# Exploring a minibinder against a PadR-family regulator

The target is a PadR-family transcription regulator from Methanocella, or possibly one domain of it.

Target sequence: MADLDLIILGSLLGMPAHGYQLKQNIELTYGKRYVNLSNSRLYPRLSKLEADGYIEGKREPQEKVPDRKTFHVTPAGIERLKELVATPLGPREDEFDFLARASFFGLITADERRKIIEPLYQAKVNELAEARKKREQFGQYMDKFSLAVLDYGIAAIGNTVEMYRKLLDAE

The site is mostly helical, with some strand and loop, and mixes nonpolar side chains with polar groups. The binder is a helical miniprotein of 83 residues.

Starting binder sequence: SMRERVERLFDELAEEDISDDEKIEVLERLVEEVKEEKGLSLQEAGLFIYEAYFQSPDREENRDFWTLLLLSAMMRAAIKEVQ

Here is the predicted structure of the unmutated complex.
């Protein structure tokens, strides 16, 4: 779901790691529920990022596994990460894709953050207004289970609006 | 030695009655100190601290907790450096 290159580069920026430790760090940070990370997905991306010059493997100090590489993000990798974070969401990206980028918003300018967030914020404010209108117009006709689901949805939309507001106000 | 200072700091943080955010701030300063004193990149300083941290026997029971705090401190430092 989320861009795996963004997650890899961001995680390695926070802490250099070999592939196994990187997988553990990603799963610790994001949870396996949101990042379904297998070796068959991870290692080809690590190889590609290294080949493209975005990460660099360095020898591990310990001799128990002499061919093990500890990956570090290069200056080009930092610039690539900034590009990925600053890219507006596409139509198939969801809330987790946004949240993964949002954790790195400190790497980009306020103008870049606004370009990503402002249209999402406006759309979500409109969505909230429509959901509240539906609740007002049809709530008395809904059974209690449908109403509970609608009320949960309204609260969830409101929480997202508040989150966008906070991110827009952050420096 | 710097390794001994790192281990001692983690021992002190484990006993201090301060918030997790305050612990992260202390770790962030430690990362900058290691970076400057050893002439390392930020990433290398973080790895040095990580390796020193895991060699302390007192850390195994709370490994995930301290790992998350260090990762948080590293990310704060990395963002400042990129800005």
């Amino acid at each position: 779901m989320a861009d795996l290159d963004l997650i890899i580069l961001g995680s390695l920026l926070g802490m250099p790691a070999h592939g196994y430790q990187l997988k553990q760090n990603i799963e610790l940070t994001y949870g396996k529920r949101y990042v379904n990370l297998s070796n068959s997905r991870l290692y080809p991306r690590l190889s590609k990022l290294e080949a493209d010059g975005y990460i660099e493997g360095k020898r591990e100090p310990q001799e128990k596994v002499p061919d093990r590489k500890t990956f570090h993000v290069t200056p080009a990798g930092i610039e690539r990460l900034k590009e990925l974070v600053a890219t507006p969401l596409g139509p198939r990206e969801d809330e987790f894709d946004f949240l993964a980028r949002a954790s790195f918003f400190g790497l980009i300018t306020a103008d870049e953050r606004r370009k990503i967030i402002e249209p999402l914020y406006q759309a979500k404010v409109n969505e909230l207004a429509e959901a509240r209108k539906k609740r007002e117009q049809f709530g008395q006709y809904m059974d209690k289970f449908s109403l509970a689901v609608l009320d949960y949805g309204i609260a969830a939309i409101g929480n997202t609006v508040e989150m966008y507001r906070k991110l827009l106000d952050a420096e | 030695s710097m390794r001994e200072r790192v281990e001692r700091l983690f021992d002190e943080l484990a006993e201090e009655d301060i918030s997790d955010d305050e612990k992260i701030e202390v770790l962030e300063r430690l990362v900058e100190e290691v970076k400057e004193e050893k002439g390392l990149s930020l990433q290398e300083a973080g790895l040095f601290i990580y390796e020193a941290y895991f060699q302390s026997p007192d850390r195994e029971e709370n490994r995930d907790f301290w790992t998350l705090l260090l990762l948080s401190a590293m990310m704060r430092a990395a963002i400042k450096e990129v800005q």

All structures and outcomes here are computed rather than measured. Each variant is compared with the parent sequence, meaning the best design so far, and only an improvement replaces it.

## p.Leu71Trp + p.Ala78Phe

The starting binder has no reliable placement on the target, so its helix 4 residues Leu71 and Ala78 have no assignable contacts. Does making both aromatic reduce the predicted hold?

Prediction: Yes, the hold is reduced.

The variant also lacks a reliable placement, so contacts cannot explain the result.

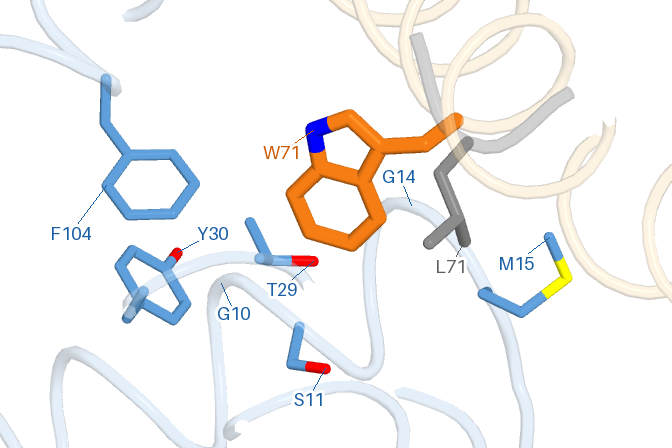
Binder p.Leu71Trp, with the old side chain gray and the new one orange, beside target residues in blue, including Met15, Thr29 and Phe104. Each close-up shows one of several predicted models, with close polar atoms joined by dashes; the text goes by what most predictions agree on, which may be fewer bonds.

## p.Met74Trp

Binder Met74, in helix 4 and likewise without defined contacts, becomes tryptophan. How does this variant fare against the parent sequence?

Prediction: It fares worse.

No convincing binding arrangement emerges. The rigid ring may be too bulky here, and the starting sequence stays.

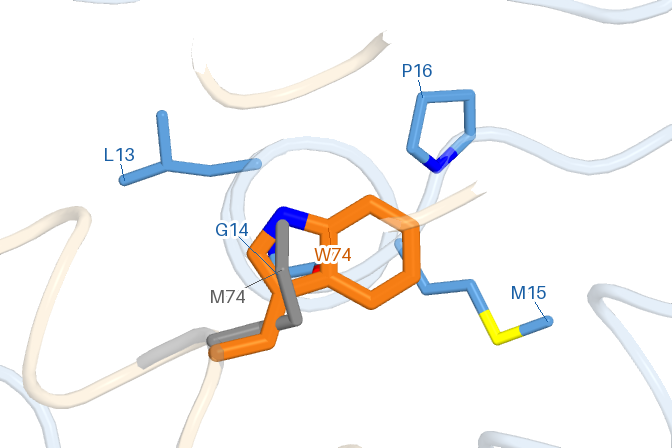
Binder p.Met74Trp with target Leu13, Gly14, Met15 and Pro16.

## p.Glu44Asp

Binder Glu44, in helix 3, has no established partner either. Does shortening it to aspartate, which keeps the negative charge, help or harm predicted binding?

Prediction: It helps.

The binder now takes a definite position, with Asp44 grazing target His72. So faint a contact does not by itself explain the gain. Asp44 is carried forward.

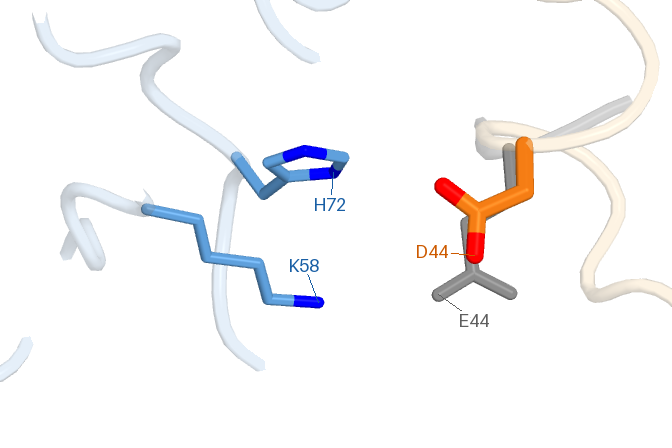
Binder p.Glu44Asp with target Lys58 and His72.

## p.Leu47Ala

Binder Leu47, in helix 3, lightly brushes target Met15, Pro16 and Thr70. Does trimming it to alanine loosen the modelled hold?

Prediction: Yes, the hold loosens.

The binder no longer docks reliably. Leucine's light contacts may help steady it, and Leu47 stays.

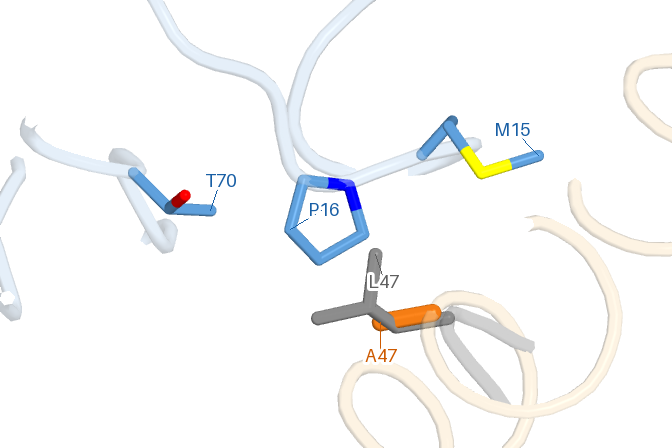
Binder p.Leu47Ala with target Met15, Pro16 and Thr70.

## p.Leu68Tyr

Binder Leu68, in helix 4, rests against target Leu28. How does a tyrosine variant compare with the parent sequence?

Prediction: It fares about equally.

Tyrosine meets the same target leucine and finds no new partner, which may be why its ring and hydroxyl bring no advantage.

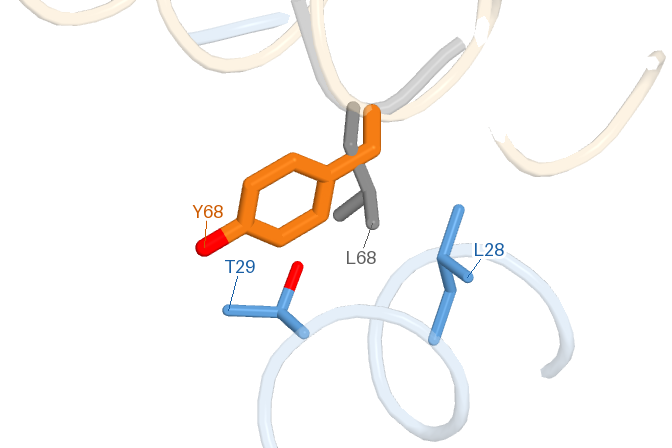
Binder p.Leu68Tyr with target Leu28 and Thr29.

## p.Met74Gly

In the current parent sequence, binder Met74 lies against target Gly14. Does removing its side chain help or harm predicted binding?

Prediction: It helps greatly.

Gly74 only skims target Leu13 and Gly14. Elsewhere, binder Gln43 gains contact with target His72 and Val73, and binder Asp44 forms a hydrogen bond to that histidine, although binder Val82 leaves target Ile78.

Because target Gly14 has no side chain, a glycine opposite it probably lets the backbones approach closely and helix 3 settle in. The earlier tryptophan result fits this reading. Gly74 is carried forward.

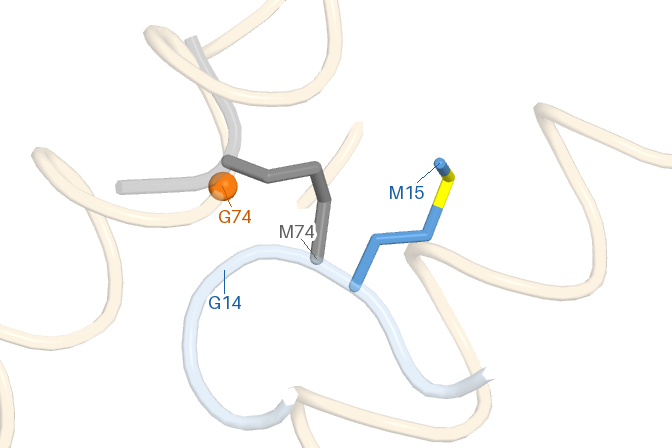
Binder p.Met74Gly with target Gly14 and Met15.

## p.Gln43Tyr

Binder Gln43, in helix 3, nestles against target Pro16, His72 and Val73 and forms a hydrogen bond to the Val73 backbone. Does tyrosine here reduce the predicted hold?

Prediction: Yes, by a large margin.

The binder loses its defined placement. Tyrosine probably cannot fit where the slender glutamine does or reproduce the hydrogen bond made by its amide.

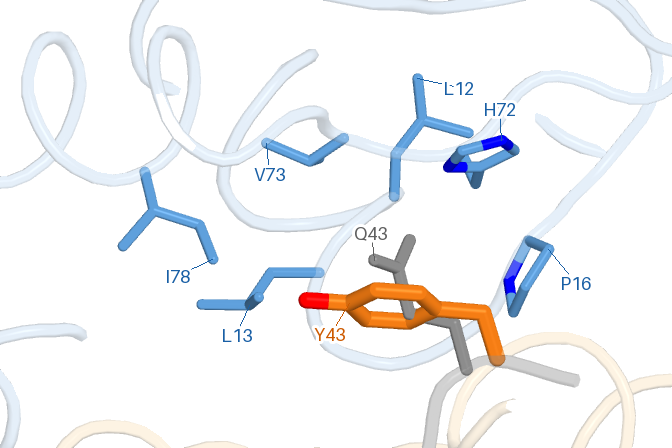
Binder p.Gln43Tyr with target residues including Pro16, His72 and Val73.

## p.Gly46Thr + p.Met75Leu

Binder Gly46, in helix 3, has no consistent target partner, while binder Met75, in helix 4, touches target Gly10, Leu13 and Phe104. Does introducing threonine and leucine together help or harm modelled binding?

Prediction: It helps greatly.

Thr46 reaches target Met15. Leu75 keeps the contacts with target Leu13 and Phe104 but not Gly10, and binder Val82 loses touch with target Lys82. Covering more of the nonpolar Met15 is a plausible source of the gain, but neither substitution is tried alone, so neither can take the credit. Both are carried forward.

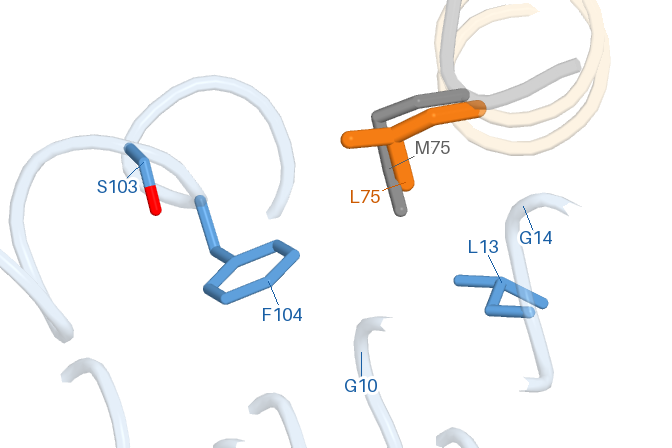
Binder p.Met75Leu with target residues including Gly10, Leu13 and Phe104.

## p.Asp64Val

Binder Asp64, in helix 4, sits against target Leu28. How does a variant with nonpolar valine here fare?

Prediction: It fares worse.

Valine still touches target Leu28, but binder Thr67 no longer does. Valine branches close to the backbone and may disturb the local helix, so a nonpolar neighbour need not call for a nonpolar residue.

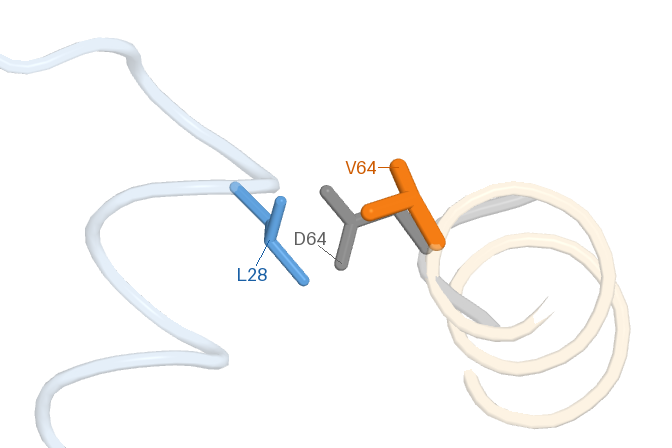
Binder p.Asp64Val with target Leu28.

## p.Leu75Gln

Binder Leu75 leans on target Leu13 and Phe104. Does polar glutamine weaken the predicted hold?

Prediction: No, the hold is about the same.

Gln75 keeps target Phe104, gives up Leu13 and forms a hydrogen bond to the backbone of target Ser103. The new bond may offset the lost nonpolar contact. Leu75 stays.

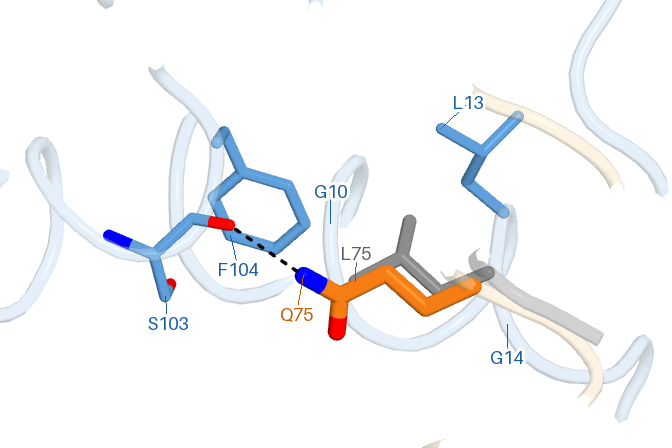
Binder p.Leu75Gln with target residues including Leu13, Ser103 and Phe104.

## p.Asp44Glu

Binder Asp44 forms a hydrogen bond to target His72 but lies near target Glu60, which is also negative. How does restoring glutamate compare with the parent sequence?

Prediction: It fares about equally.

Glu44 instead forms a salt bridge with target Lys58, and binder Val82 regains target Lys82. Aspartate's earlier advantage seems to depend on the surrounding sequence: with the later substitutions in place, either acid finds a partner. Asp44 stays.

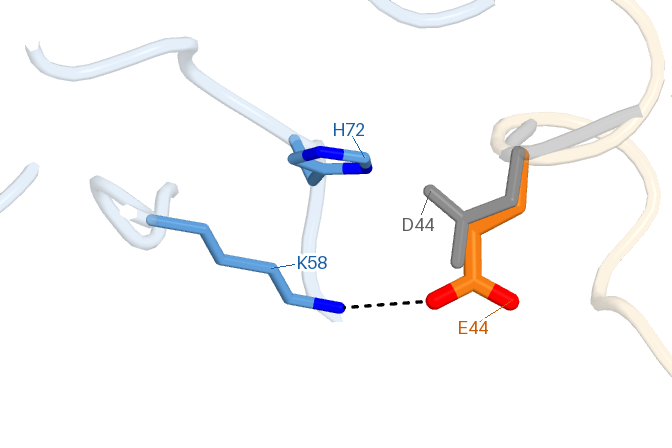
Binder p.Asp44Glu with target Lys58 and His72.

## p.Leu68Phe

Binder Leu68 still contacts target Leu28. Does phenylalanine help or harm predicted binding?

Prediction: Neither, really.

The ring keeps that contact, while binder Asp44 is no longer close to target Glu60. Together with the tyrosine variant, this suggests that position 68 has room for a ring but no need for one.

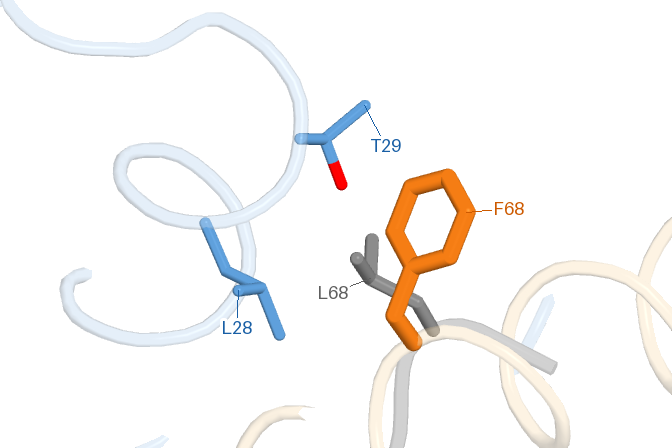
Binder p.Leu68Phe with target Leu28 and Thr29.

## p.Val82Leu

Binder Val82, at the end of helix 4, touches target Leu107. Does the longer leucine reduce the modelled hold?

Prediction: No, the hold is essentially unaffected.

Leu82 meets target Ile78 instead, apparently trading one nonpolar contact for another of similar value.

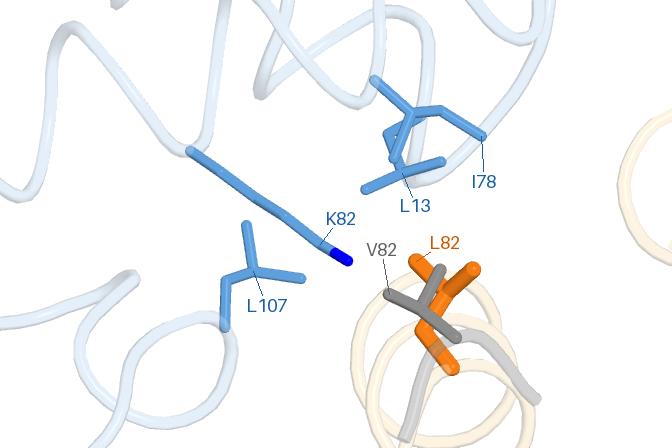
Binder p.Val82Leu with target Leu13, Ile78, Lys82 and Leu107.

## p.Phe54Ala + p.Leu71Met

Binder Phe54, in helix 3, makes no lasting target contact, while binder Leu71 lies against target Met15 and Asn25. How does a variant with alanine and methionine at these positions fare?

Prediction: It fares about as well as the parent sequence.

Ala54 also lacks a regular partner. Met71 keeps leucine's contacts and adds target Ser11, while binder Leu70 loses target Met15. These changes may cancel, though the two substitutions cannot be judged separately. Neither is kept.

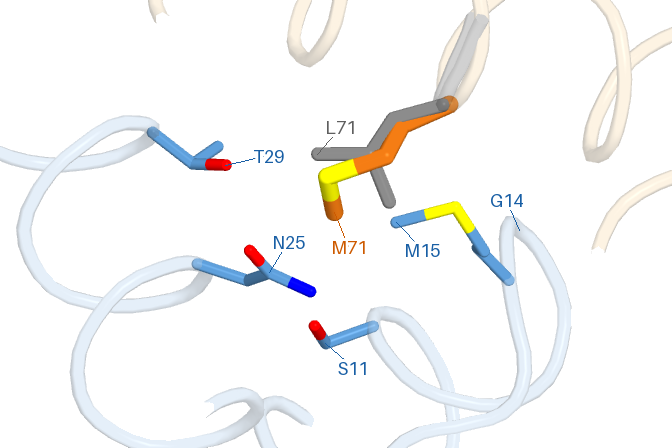
Binder p.Leu71Met with target residues including Ser11, Met15 and Asn25.

## p.Gly74Ala

Binder Gly74 makes only glancing contact with target Leu13 and Gly14. Does alanine, which adds a methyl group and generally suits helices, help or harm predicted binding?

Prediction: It harms it greatly.

Ala74 presses on target Gly14, while binder Gln43 loses its packing against target Val73 and binder Leu70 loses target Met15. Even a methyl group appears to wedge the proteins apart, in keeping with the methionine and tryptophan results.

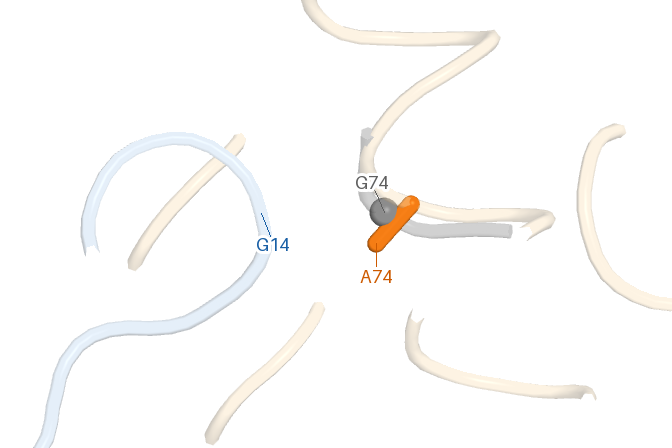
Binder p.Gly74Ala with target Gly14.

## p.Leu75Asn

Binder Leu75, beside target Leu13 and Phe104, becomes the polar asparagine. Is the predicted hold reduced?

Prediction: No, it is about unchanged.

Asn75 turns instead to target Gly14, touching it and forming a hydrogen bond to its backbone. Binder Asp44 also no longer sits near target Glu60. As with glutamine, a backbone bond may compensate for lost nonpolar contact. Leu75 stays.

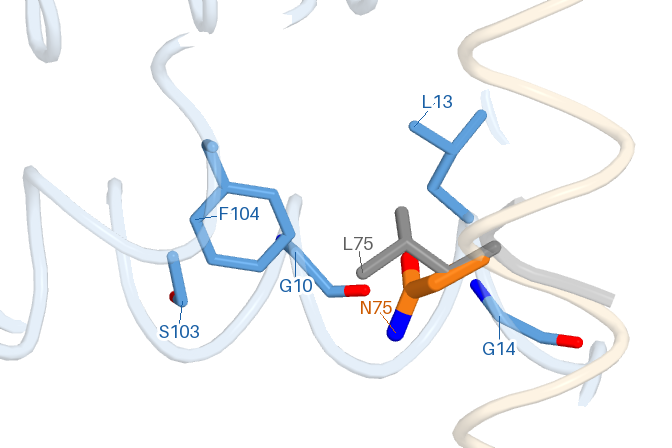
Binder p.Leu75Asn with target residues including Leu13, Gly14 and Phe104.

## What this target wants from a binder

The best design carries p.Glu44Asp + p.Gly46Thr + p.Met74Gly + p.Met75Leu. It is predicted to bind far better than the start, with a confidently modelled interface.

Final binder sequence: SMRERVERLFDELAEEDISDDEKIEVLERLVEEVKEEKGLSLQDATLFIYEAYFQSPDREENRDFWTLLLLSAGLRAAIKEVQ

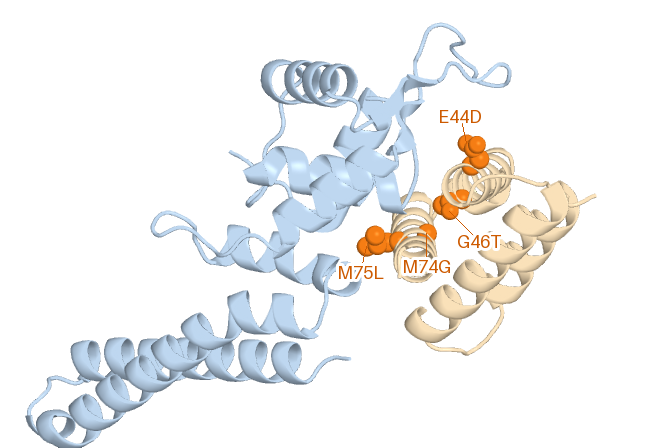
The final complex, with the target pale blue, the binder pale orange and the side chains that differ from the start as orange spheres.

The predictions favor a close fit of binder helices 3 and 4 around target Leu13 to Pro16. The clearest preferences are glycine at binder position 74, opposite target Gly14, and glutamine at 43, bonding to the backbone of target Val73. Binder Leu47 is preferred to alanine, and Thr46 and Leu75 are favored as a pair.

In the final model, binder Thr46, Tyr50, Leu70 and Leu71 surround target Met15, and Tyr50 forms a hydrogen bond to target Gln21. Binder Asp64, Thr67 and Leu68 cover target Leu28. Binder Ala78, Ile79 and Val82 provide nonpolar contacts across target Leu13, Gly106 and Leu107, while binder Gln83 bonds to the Gly106 backbone. Several of these positions are never varied, so their requirements remain uncertain.

The predictions tolerate leucine or an aromatic ring at binder position 68, leucine or an amide at 75, valine or leucine at 82, and either acid at 44 once the rest of the interface is in place. They disfavor every side chain tried at 74, tyrosine at 43, alanine at 47 and valine at 64, as well as paired aromatics at 71 and 78 in the starting sequence.